Mutating a nanobody against an LprI-like domain

The target is the enterobacterial lysozyme inhibitor LprI-like N-terminal domain-containing protein: MDMNRLLSLSIYIITLQASFSAYAINDCSKETSDPAVFTCAENNKDVAEKNLNHEYLAAKKRIEDLFSHEADVKKEYLTNFIESQRGWLKYRDGQCKLYAHVADKNSNPYIVFTNHCIAQLDEDRSKQLKEIPYD

The starting binder is this nanobody, numbered sequentially rather than by an antibody scheme: QVQLVESGGGLVQPGGSLRLSCAASGFTLSSYLMSWVRQAPGEGFEWVSSILRRGSVFDGDSAKGRFTTSRDDAKNTLYLQMSNLQPEDTGVYYCATSESDVISGDYDSWGQGTQVTVSS

In silico complex, binder last:
């Protein structure tokens, strides 16, 4: 197996491990200290938002390609797509305020709960974005 | 007072390079998602790139391989290094802020823009 094939397979294997690690959120309940839980939740949010942005842009590209020869349909679908994402973001932020309400707003647990909620909703939204556009 | 001021635009030949700057005052750039957005004559706005608060960069299709977005936190300045410019890159380039690290096409504050013109 040549170095380029091994690099491609290593990128595949490393990308699979990095895809599992880079785009997956971790179970923070297994951490044994408050600083570790805080860092875990923060990293989960960062990973989930990076993946969300990737999936949003990928879906936008698929829409543009699907309707590349129908400008009016493309414009309408993209308008609805963008408005859907904006509405979803408002929903996410409100929902996560409800989720984090169990903690004092000036506390680290409030931040942990907020970041956990964001990461979960971002992951769910990313799955929905993968299905767009509907044909 | 929150302000974004773009600069570095100008007239350039096809294949040329420009470096745009966006100087921010009244807030810290690294606390926001920052984006470059452009508008060609007679067209709508086109998202060019974004840099997230922790420094990850996302590029639009028009920017991939040609444009580099960066941020200098000490100068509170966002940059767009453009290379291999083509006539379709002509337009007004804006920097804009968003409250979250979610790319959604919703921007809270805009600069006044800087003109980029690519013509032979």
């Amino acid at each position: 197996m040549d170095m380029n094939r091994l690099l491609s397979l290593s990128i595949y294997i490393i990308t699979l491990q990095a895809s599992f690690s880079a785009y997956a959120i971790n179970d923070c309940s297994k951490e044994t200290s408050d600083p570790a839980v805080f860092t875990c939740a923060e990293n989960n949010k960062d990973v989930a938002e990076k993946n969300l942005n990737h999936e949003y842009l990928a879906a936008k590209k698929r829409i543009e390609d699907l309707f590349s020869h129908e400008a009016d349909v493309k414009k309408e679908y993209l308008t609805n797509f963008i408005e859907s994402q904006r509405g979803w973001l408002k929903y996410r932020d409100g929902q996560c305020k409800l989720y984090a309400h169990v903690a004092d707003k000036n506390s680290n647990p409030y931040i942990v709960f907020t970041n956990h909620c964001i990461a979960q909703l971002d992951e769910d939204r990313s799955k929905q974005l993968k299905e767009i556009p509907y044909d | 007072q929150v302000q974004l001021v773009e600069s570095g635009g100008g007239l350039v030949q096809p294949g040329g390079s420009l470096r745009l700057s966006c100087a921010a005052s009244g807030f810290t750039l690294s606390s926001y998602l920052m984006s470059w957005v452009r508008q060609a004559p007679g067209e709508g706005f086109e998202w060019v790139s974004s840099i997230l608060r922790r420094g990850s960069v996302f590029d639009g299709d028009s920017a991939k391989g040609r444009f580099t977005t960066s941020r200098d936190d000490a100068k509170n300045t966002l940059y767009l290094q453009m290379s291999n410019l083509q006539p379709e890159d002509t337009g007004v380039y804006y920097c804009a802020t968003s409250e979250s690290d979610v790319i959604s096409g919703d921007y809270d504050s805009w600069g006044q823009g800087t003109q980029v013109t690519v013509s032979s």

Every structure and binding outcome here is a computed prediction, and nothing has been measured.

Round 1. Relative to the starting nanobody, p.Leu52Gly + p.Arg53Asn is predicted to strongly disfavor complex formation. In the binder's CDR2, Leu52 only grazes target Lys50 and Asn53, while Arg53 sits near the like-charged target Lys45. Removing that repulsion looks helpful, but the variant has no reliably modelled binding position. Glycine may loosen the loop, or the arginine may matter more than its contacts suggest. The starting design remains the current lead.

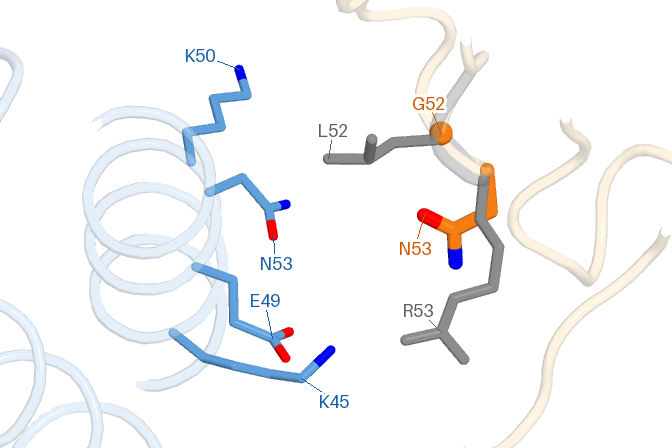
Mutations p.Leu52Gly + p.Arg53Asn are overlaid on the earlier pose near target Lys45, Lys50 and Asn53, with old side chains gray, new ones orange and target residues blue. Dashes in these pictures mark polar contacts in a single prediction; the text follows the consensus of the predictions, so the two can differ.

Round 2. Versus the current lead, p.Leu52Lys + p.Phe58Leu is predicted to be a much weaker binder. The ring of binder Phe58, also in CDR2, rests against target Asn53, His54 and Leu57, and leucine offers less surface to cover them. Lysine at 52 brings a positive charge toward target Lys50. Either could explain why the variant cannot be placed with confidence, and the pair is dropped.

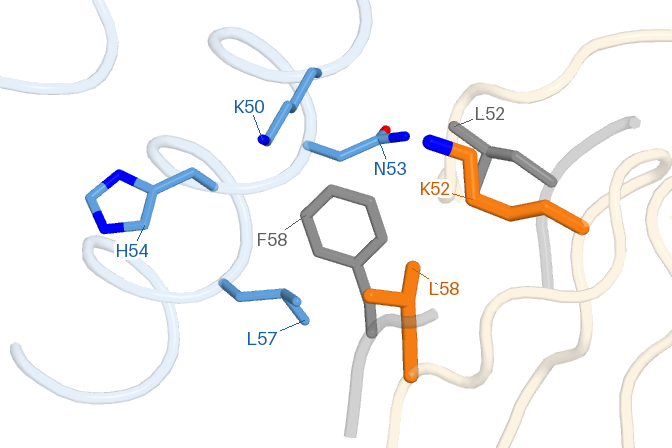
Mutations p.Leu52Lys + p.Phe58Leu appear beside target Lys50, Asn53, His54 and Leu57.

Round 3. With p.Arg53Thr + p.Gly105Arg, the modelled interaction is heavily disfavored. Binder Gly105, in CDR3, makes a backbone hydrogen bond to target Arg86, so an arginine here could crowd and repel its partner. As in round 1, removing binder Arg53 from beside target Lys45 comes with an uncertain complex, though neither round isolates that change. The lead is unchanged.

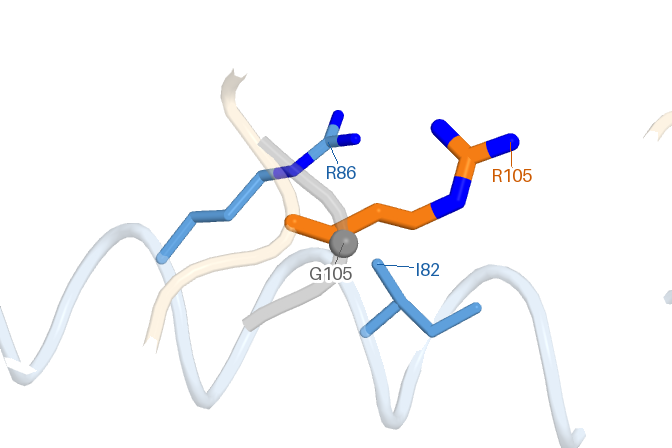
Mutation p.Gly105Arg is overlaid on the earlier pose by target Ile82 and Arg86.

Round 4. Against the current lead, p.Ile103Asn + p.Gly105Lys seems in the prediction to greatly hinder complex formation. Binder Ile103 nestles against target Asn53, Tyr56 and Leu57, and its backbone hydrogen-bonds to that Asn53. Asparagine is a poor chemical match for this largely nonpolar patch, and lysine at 105 again puts positive charge near target Arg86. No dependable complex emerges, and both mutations are discarded.

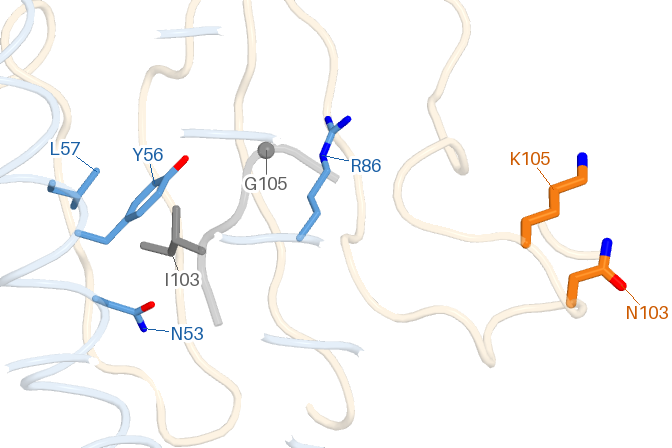
Mutations p.Ile103Asn + p.Gly105Lys are overlaid on the earlier pose with target Asn53, Tyr56, Leu57 and Arg86.

Round 5. Compared with the current lead, p.Ser104Thr + p.Asp106Thr is expected to be the stronger binder. Binder Ser104 only brushes the target, whereas Thr104 settles against target Gln85 and Arg86 and forms a backbone hydrogen bond to Tyr56. Thr106 keeps the aspartate's contact with target Arg86, and binder Asp61 is no longer near the like-charged target Glu64. Threonine's extra methyl group may fill space and steady CDR3, but credit belongs to the pair, which enters the lead.

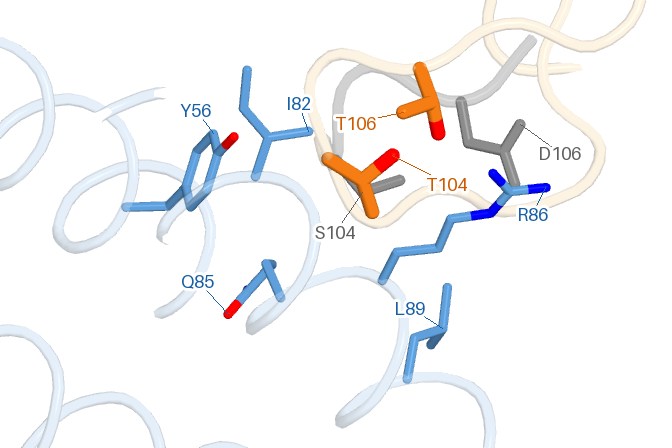
Mutations p.Ser104Thr + p.Asp106Thr are shown with target Tyr56, Ile82, Gln85, Arg86 and Leu89.

Round 6. Under p.Leu52Phe, interaction with the target is predicted to be strongly disfavored. Where leucine just reaches target Asn53, the new ring lies against target Lys50. However, binder Ser56 loses its hydrogen bond to Lys50, and binder Asp61 loses its salt bridge to target Lys61. The bulky ring probably gains its contact by shifting the rest of the binder, and it is not kept.

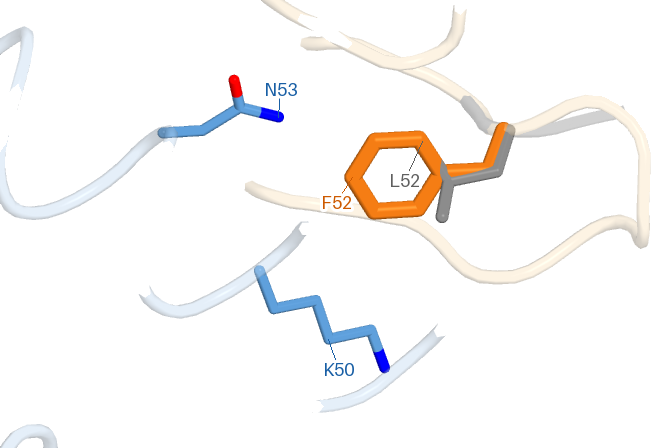
Mutation p.Leu52Phe is shown by target Lys50 and Asn53, with the old binder overlaid on the new pose.

Round 7. Relative to the current lead, p.Leu52Gln is computed to favor complex formation. Glutamine extends leucine's faint contact with target Asn53 to Glu49 and Lys50, and a slender, neutral, polar side chain plausibly suits those neighbors. Such light contacts do not fully explain the gain. The hydrogen bond from binder Ser56 to target Lys50 disappears here too, so its loss alone is unlikely to account for round 6. Gln52 joins the lead.

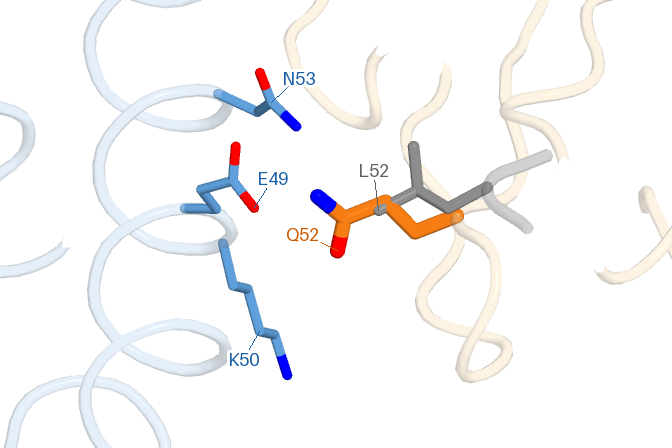
Mutation p.Leu52Gln appears with target Glu49, Lys50 and Asn53.

Round 8. Versus the current lead, p.Phe58Tyr + p.Thr106Ser is by prediction a far weaker binder. Binder Phe58 now spans target Lys50, Asn53, His54 and Leu57, but tyrosine retains only Asn53 and Leu57, perhaps because its hydroxyl forces the ring to move. Ser106 stays against target Arg86 and even adds a hydrogen bond to it. That bond does not rescue the pair, which is dropped.

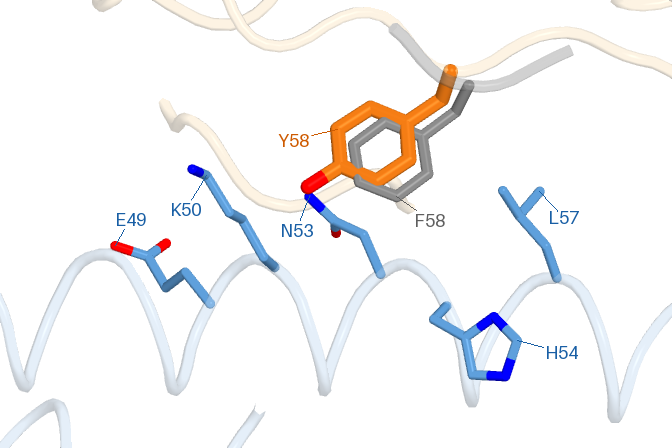
Mutation p.Phe58Tyr is shown among target Glu49, Lys50, Asn53, His54 and Leu57.

Round 9. With p.Ile103Pro, the computed interaction is severely disfavored. The variant has no trustworthy position on the target. Proline lacks a backbone NH and restricts the loop's shape, which could break the hydrogen bond to target Asn53. It also lacks isoleucine's reach toward target Tyr56 and Leu57. This single mutation points to Ile103 as an anchor, and the lead keeps it.

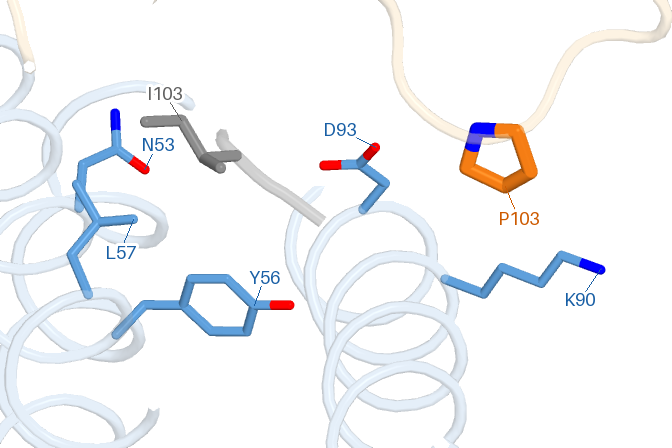
Mutation p.Ile103Pro is overlaid on the earlier pose near target Asn53, Tyr56 and Leu57.

Round 10. Against the current lead, p.Ser56Pro + p.Asp101Phe is modelled as sharply impairing complex formation. Binder Ser56 leans on target Lys50, while Asp101 in CDR3 makes a backbone hydrogen bond to target Asn53 despite lying near the like-charged Glu49. Phenylalanine removes that repulsion but adds a large nonpolar group in charged surroundings, and proline may distort CDR2. The resulting complex is too uncertain to separate these effects, and neither mutation is retained.

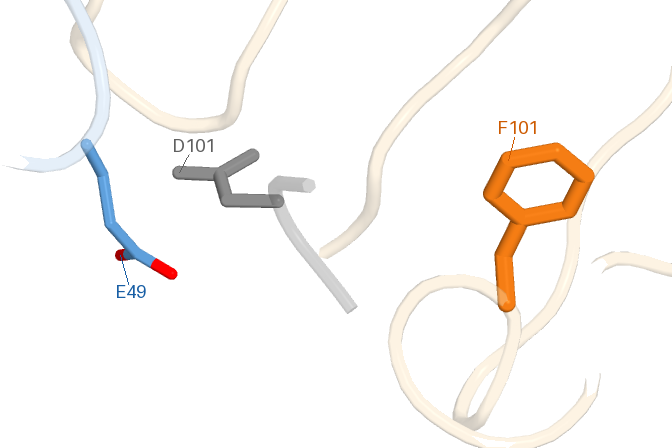
Mutation p.Asp101Phe is overlaid on the earlier pose next to target Glu49.

Round 11. Compared with the current lead, p.Gln52Trp is expected to bind much more weakly. Tryptophan trades glutamine's light contacts with target Glu49, Lys50 and Asn53 for a closer one with Asp46. Meanwhile, binder Arg54 loses its packing against Asp46, and binder Phe58 comes away from target Leu57. As in round 6, an aromatic ring at 52 seems to displace its neighbors, so Gln52 stays.

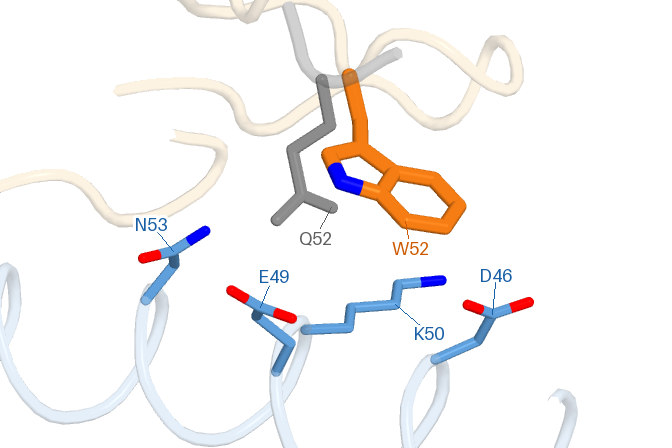
Mutation p.Gln52Trp appears with target Asp46, Glu49, Lys50 and Asn53.

Round 12. Under p.Gly105Met, interaction with the target is predicted to be favored. In the current lead, Gly105 merely skims target Tyr56, whereas methionine lies across Tyr56, Lys60 and Ile82. Its flexible, nonpolar chain probably fills open space, which appears to outweigh losing the backbone hydrogen bond from binder Thr104 to target Tyr56. There is room for a long side chain after all, so charge or the accompanying mutations may explain rounds 3 and 4. Met105 is carried forward.

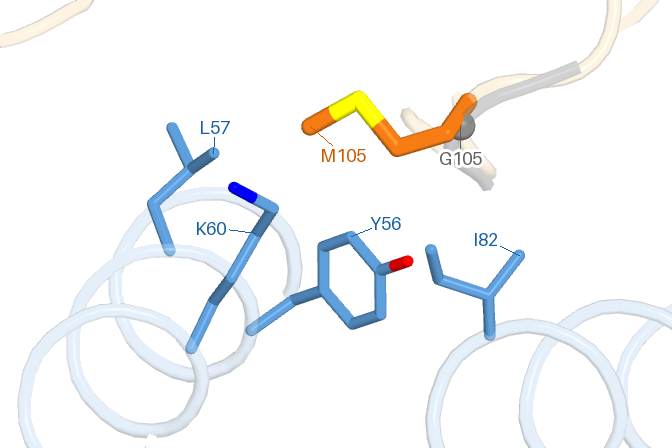
Mutation p.Gly105Met is shown with target Tyr56, Leu57, Lys60 and Ile82.

Round 13. Relative to the current lead, p.Arg53Gln + p.Thr106Arg is computed to strongly disfavor complex formation. Binder Thr106 rests against target Arg86, so the mutation would press like charges together. Glutamine at 53 would relieve the repulsion from target Lys45, but once more a variant lacking binder Arg53 cannot be placed reliably. Either change may be responsible, and the lead stands.

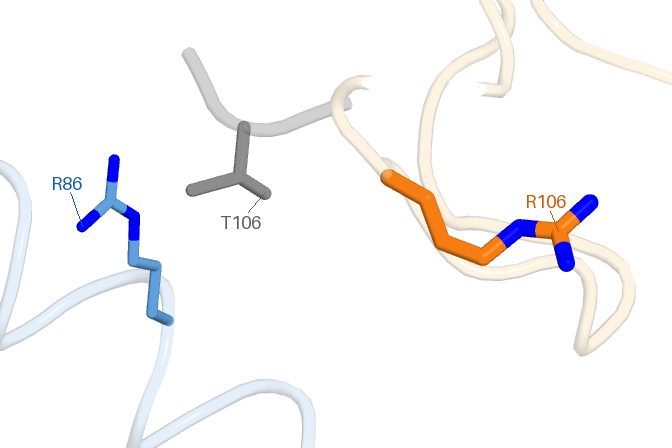
Mutation p.Thr106Arg is overlaid on the earlier pose beside target Arg86.

Round 14. Versus the current lead, p.Leu29Phe + p.Ser56Asp is the stronger binder in the prediction. Binder Asp56 keeps serine's contact with target Lys50 and adds a salt bridge to it. Binder Arg53 also gains salt bridges to target Glu42 and Asp46, and binder Phe58 gains contact with target His54. Position 29, in CDR1, has no consistent target contact with either residue. Charge pairing is the most visible explanation, although Phe29 could help indirectly. Both mutations enter the lead.

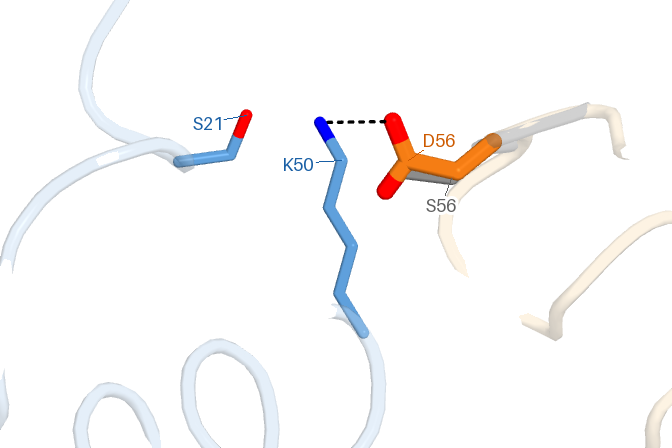
Mutation p.Ser56Asp is shown with target Ser21 and Lys50.

Round 15. With p.Phe58Gln + p.Thr104Lys, the modelled interaction is greatly disfavored. Glutamine removes the binder ring that covers target Lys50, Asn53, His54 and Leu57. Binder Thr104, whose backbone again hydrogen-bonds to target Tyr56 in the current lead, becomes a long, positive residue that may be repelled by target Arg86. No convincing arrangement is found, and the pair is discarded.

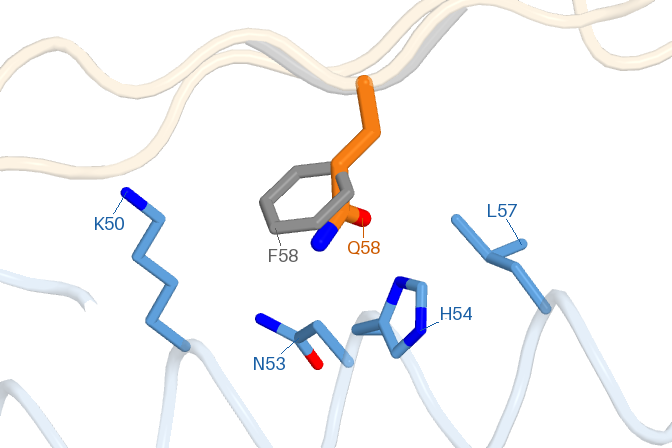
Mutation p.Phe58Gln is overlaid on the earlier pose with target Lys50, Asn53, His54 and Leu57.

Round 16. Against the current lead, p.Leu33Ile + p.Phe58Leu is predicted to disfavor complex formation. Binder position 33, in CDR1, only grazes target Asn53 before and after. Leu58 holds on to target His54 and Leu57 but gives up Lys50 and Asn53. The interface also rearranges: binder Gln52 gains a hydrogen bond to target Asn53 and binder Asp101 a salt bridge to target Lys45, while binder Arg54 loses a hydrogen bond to target Asn43 and binder Met105 leaves target Tyr56. The smaller side chain at 58 is the likelier cause, though it is not isolated, and neither mutation is kept.

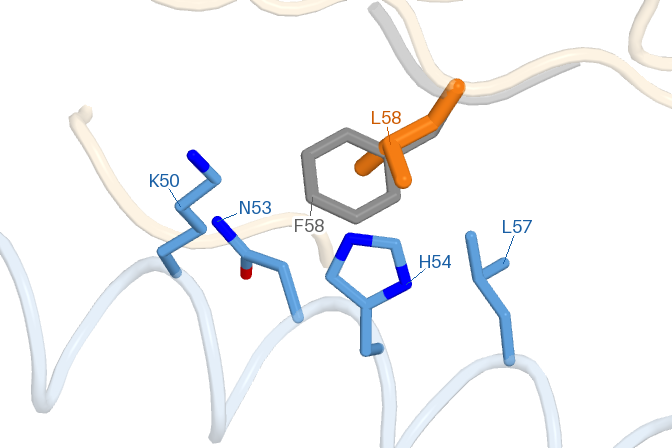
Mutation p.Phe58Leu appears among target Lys50, Asn53, His54 and Leu57.

Round 17. Compared with the current lead, p.Gln52Lys + p.Met105Leu is expected to be a far weaker binder. Binder Gln52 now sits against target Lys50, where another lysine would face a like charge, as in round 2. Branched leucine may also fit target Tyr56, Lys60 and Ile82 less well than methionine does. The binding position becomes uncertain, the blame cannot be divided, and the lead is retained.

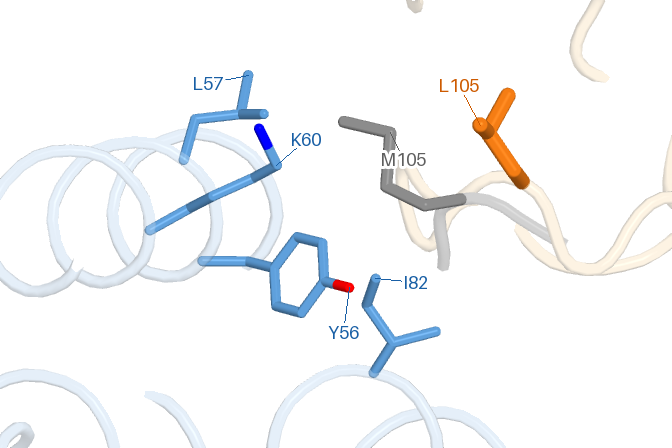
Mutation p.Met105Leu is overlaid on the earlier pose with target Tyr56, Leu57, Lys60 and Ile82.

The best design overall is the lead from round 14, which carries p.Leu29Phe + p.Leu52Gln + p.Ser56Asp + p.Ser104Thr + p.Gly105Met + p.Asp106Thr. Its interface is modelled with confidence, and it is predicted to bind far better than the start.

Its sequence is: QVQLVESGGGLVQPGGSLRLSCAASGFTFSSYLMSWVRQAPGEGFEWVSSIQRRGDVFDGDSAKGRFTTSRDDAKNTLYLQMSNLQPEDTGVYYCATSESDVITMTYDSWGQGTQVTVSS

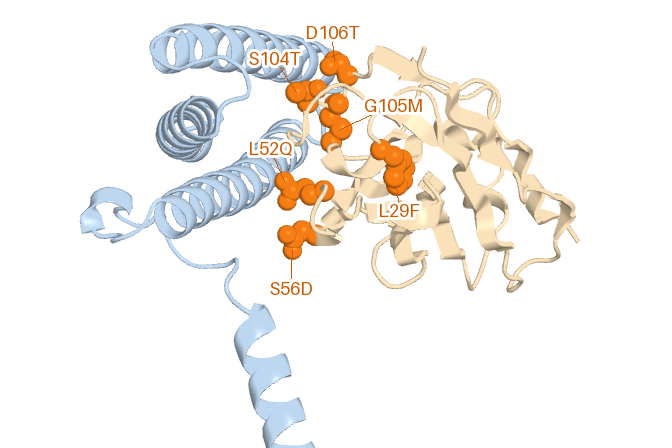
The whole final complex shows the target in pale blue, the binder in pale orange and the side chains that differ from the start as orange spheres.

On this helical surface, the predictions favor a nonpolar center flanked by matched charges. Binder Phe58 and Ile103 cover the area around target Asn53 and Leu57, supported by framework Trp47 on Leu57 and by Val102 on target Glu49, Leu52 and Leu89. The binder backbone at 101 and 103 hydrogen-bonds to target Asn53. Further along CDR3, the predictions favor a flexible, nonpolar methionine at 105 for target Tyr56, Lys60 and Ile82, with small, neutral threonines at 104 and 106 by target Tyr56 and Arg86.

In CDR2, they favor arginines at 53 and 54 for target Glu42 and Asp46, and a neutral glutamine at 52 and an aspartate at 56 for target Lys50.

The clearest things to avoid are aromatic bulk at binder position 52 and proline at 103. Evidence from paired mutations also argues against replacing Phe58 or Arg53, and against positive charge at 52 or at 104 to 106, near target Lys50 and Arg86. The predictions favor new contacts that leave the central packing intact, and they can tolerate a nearby like charge or a lost hydrogen bond when that packing holds.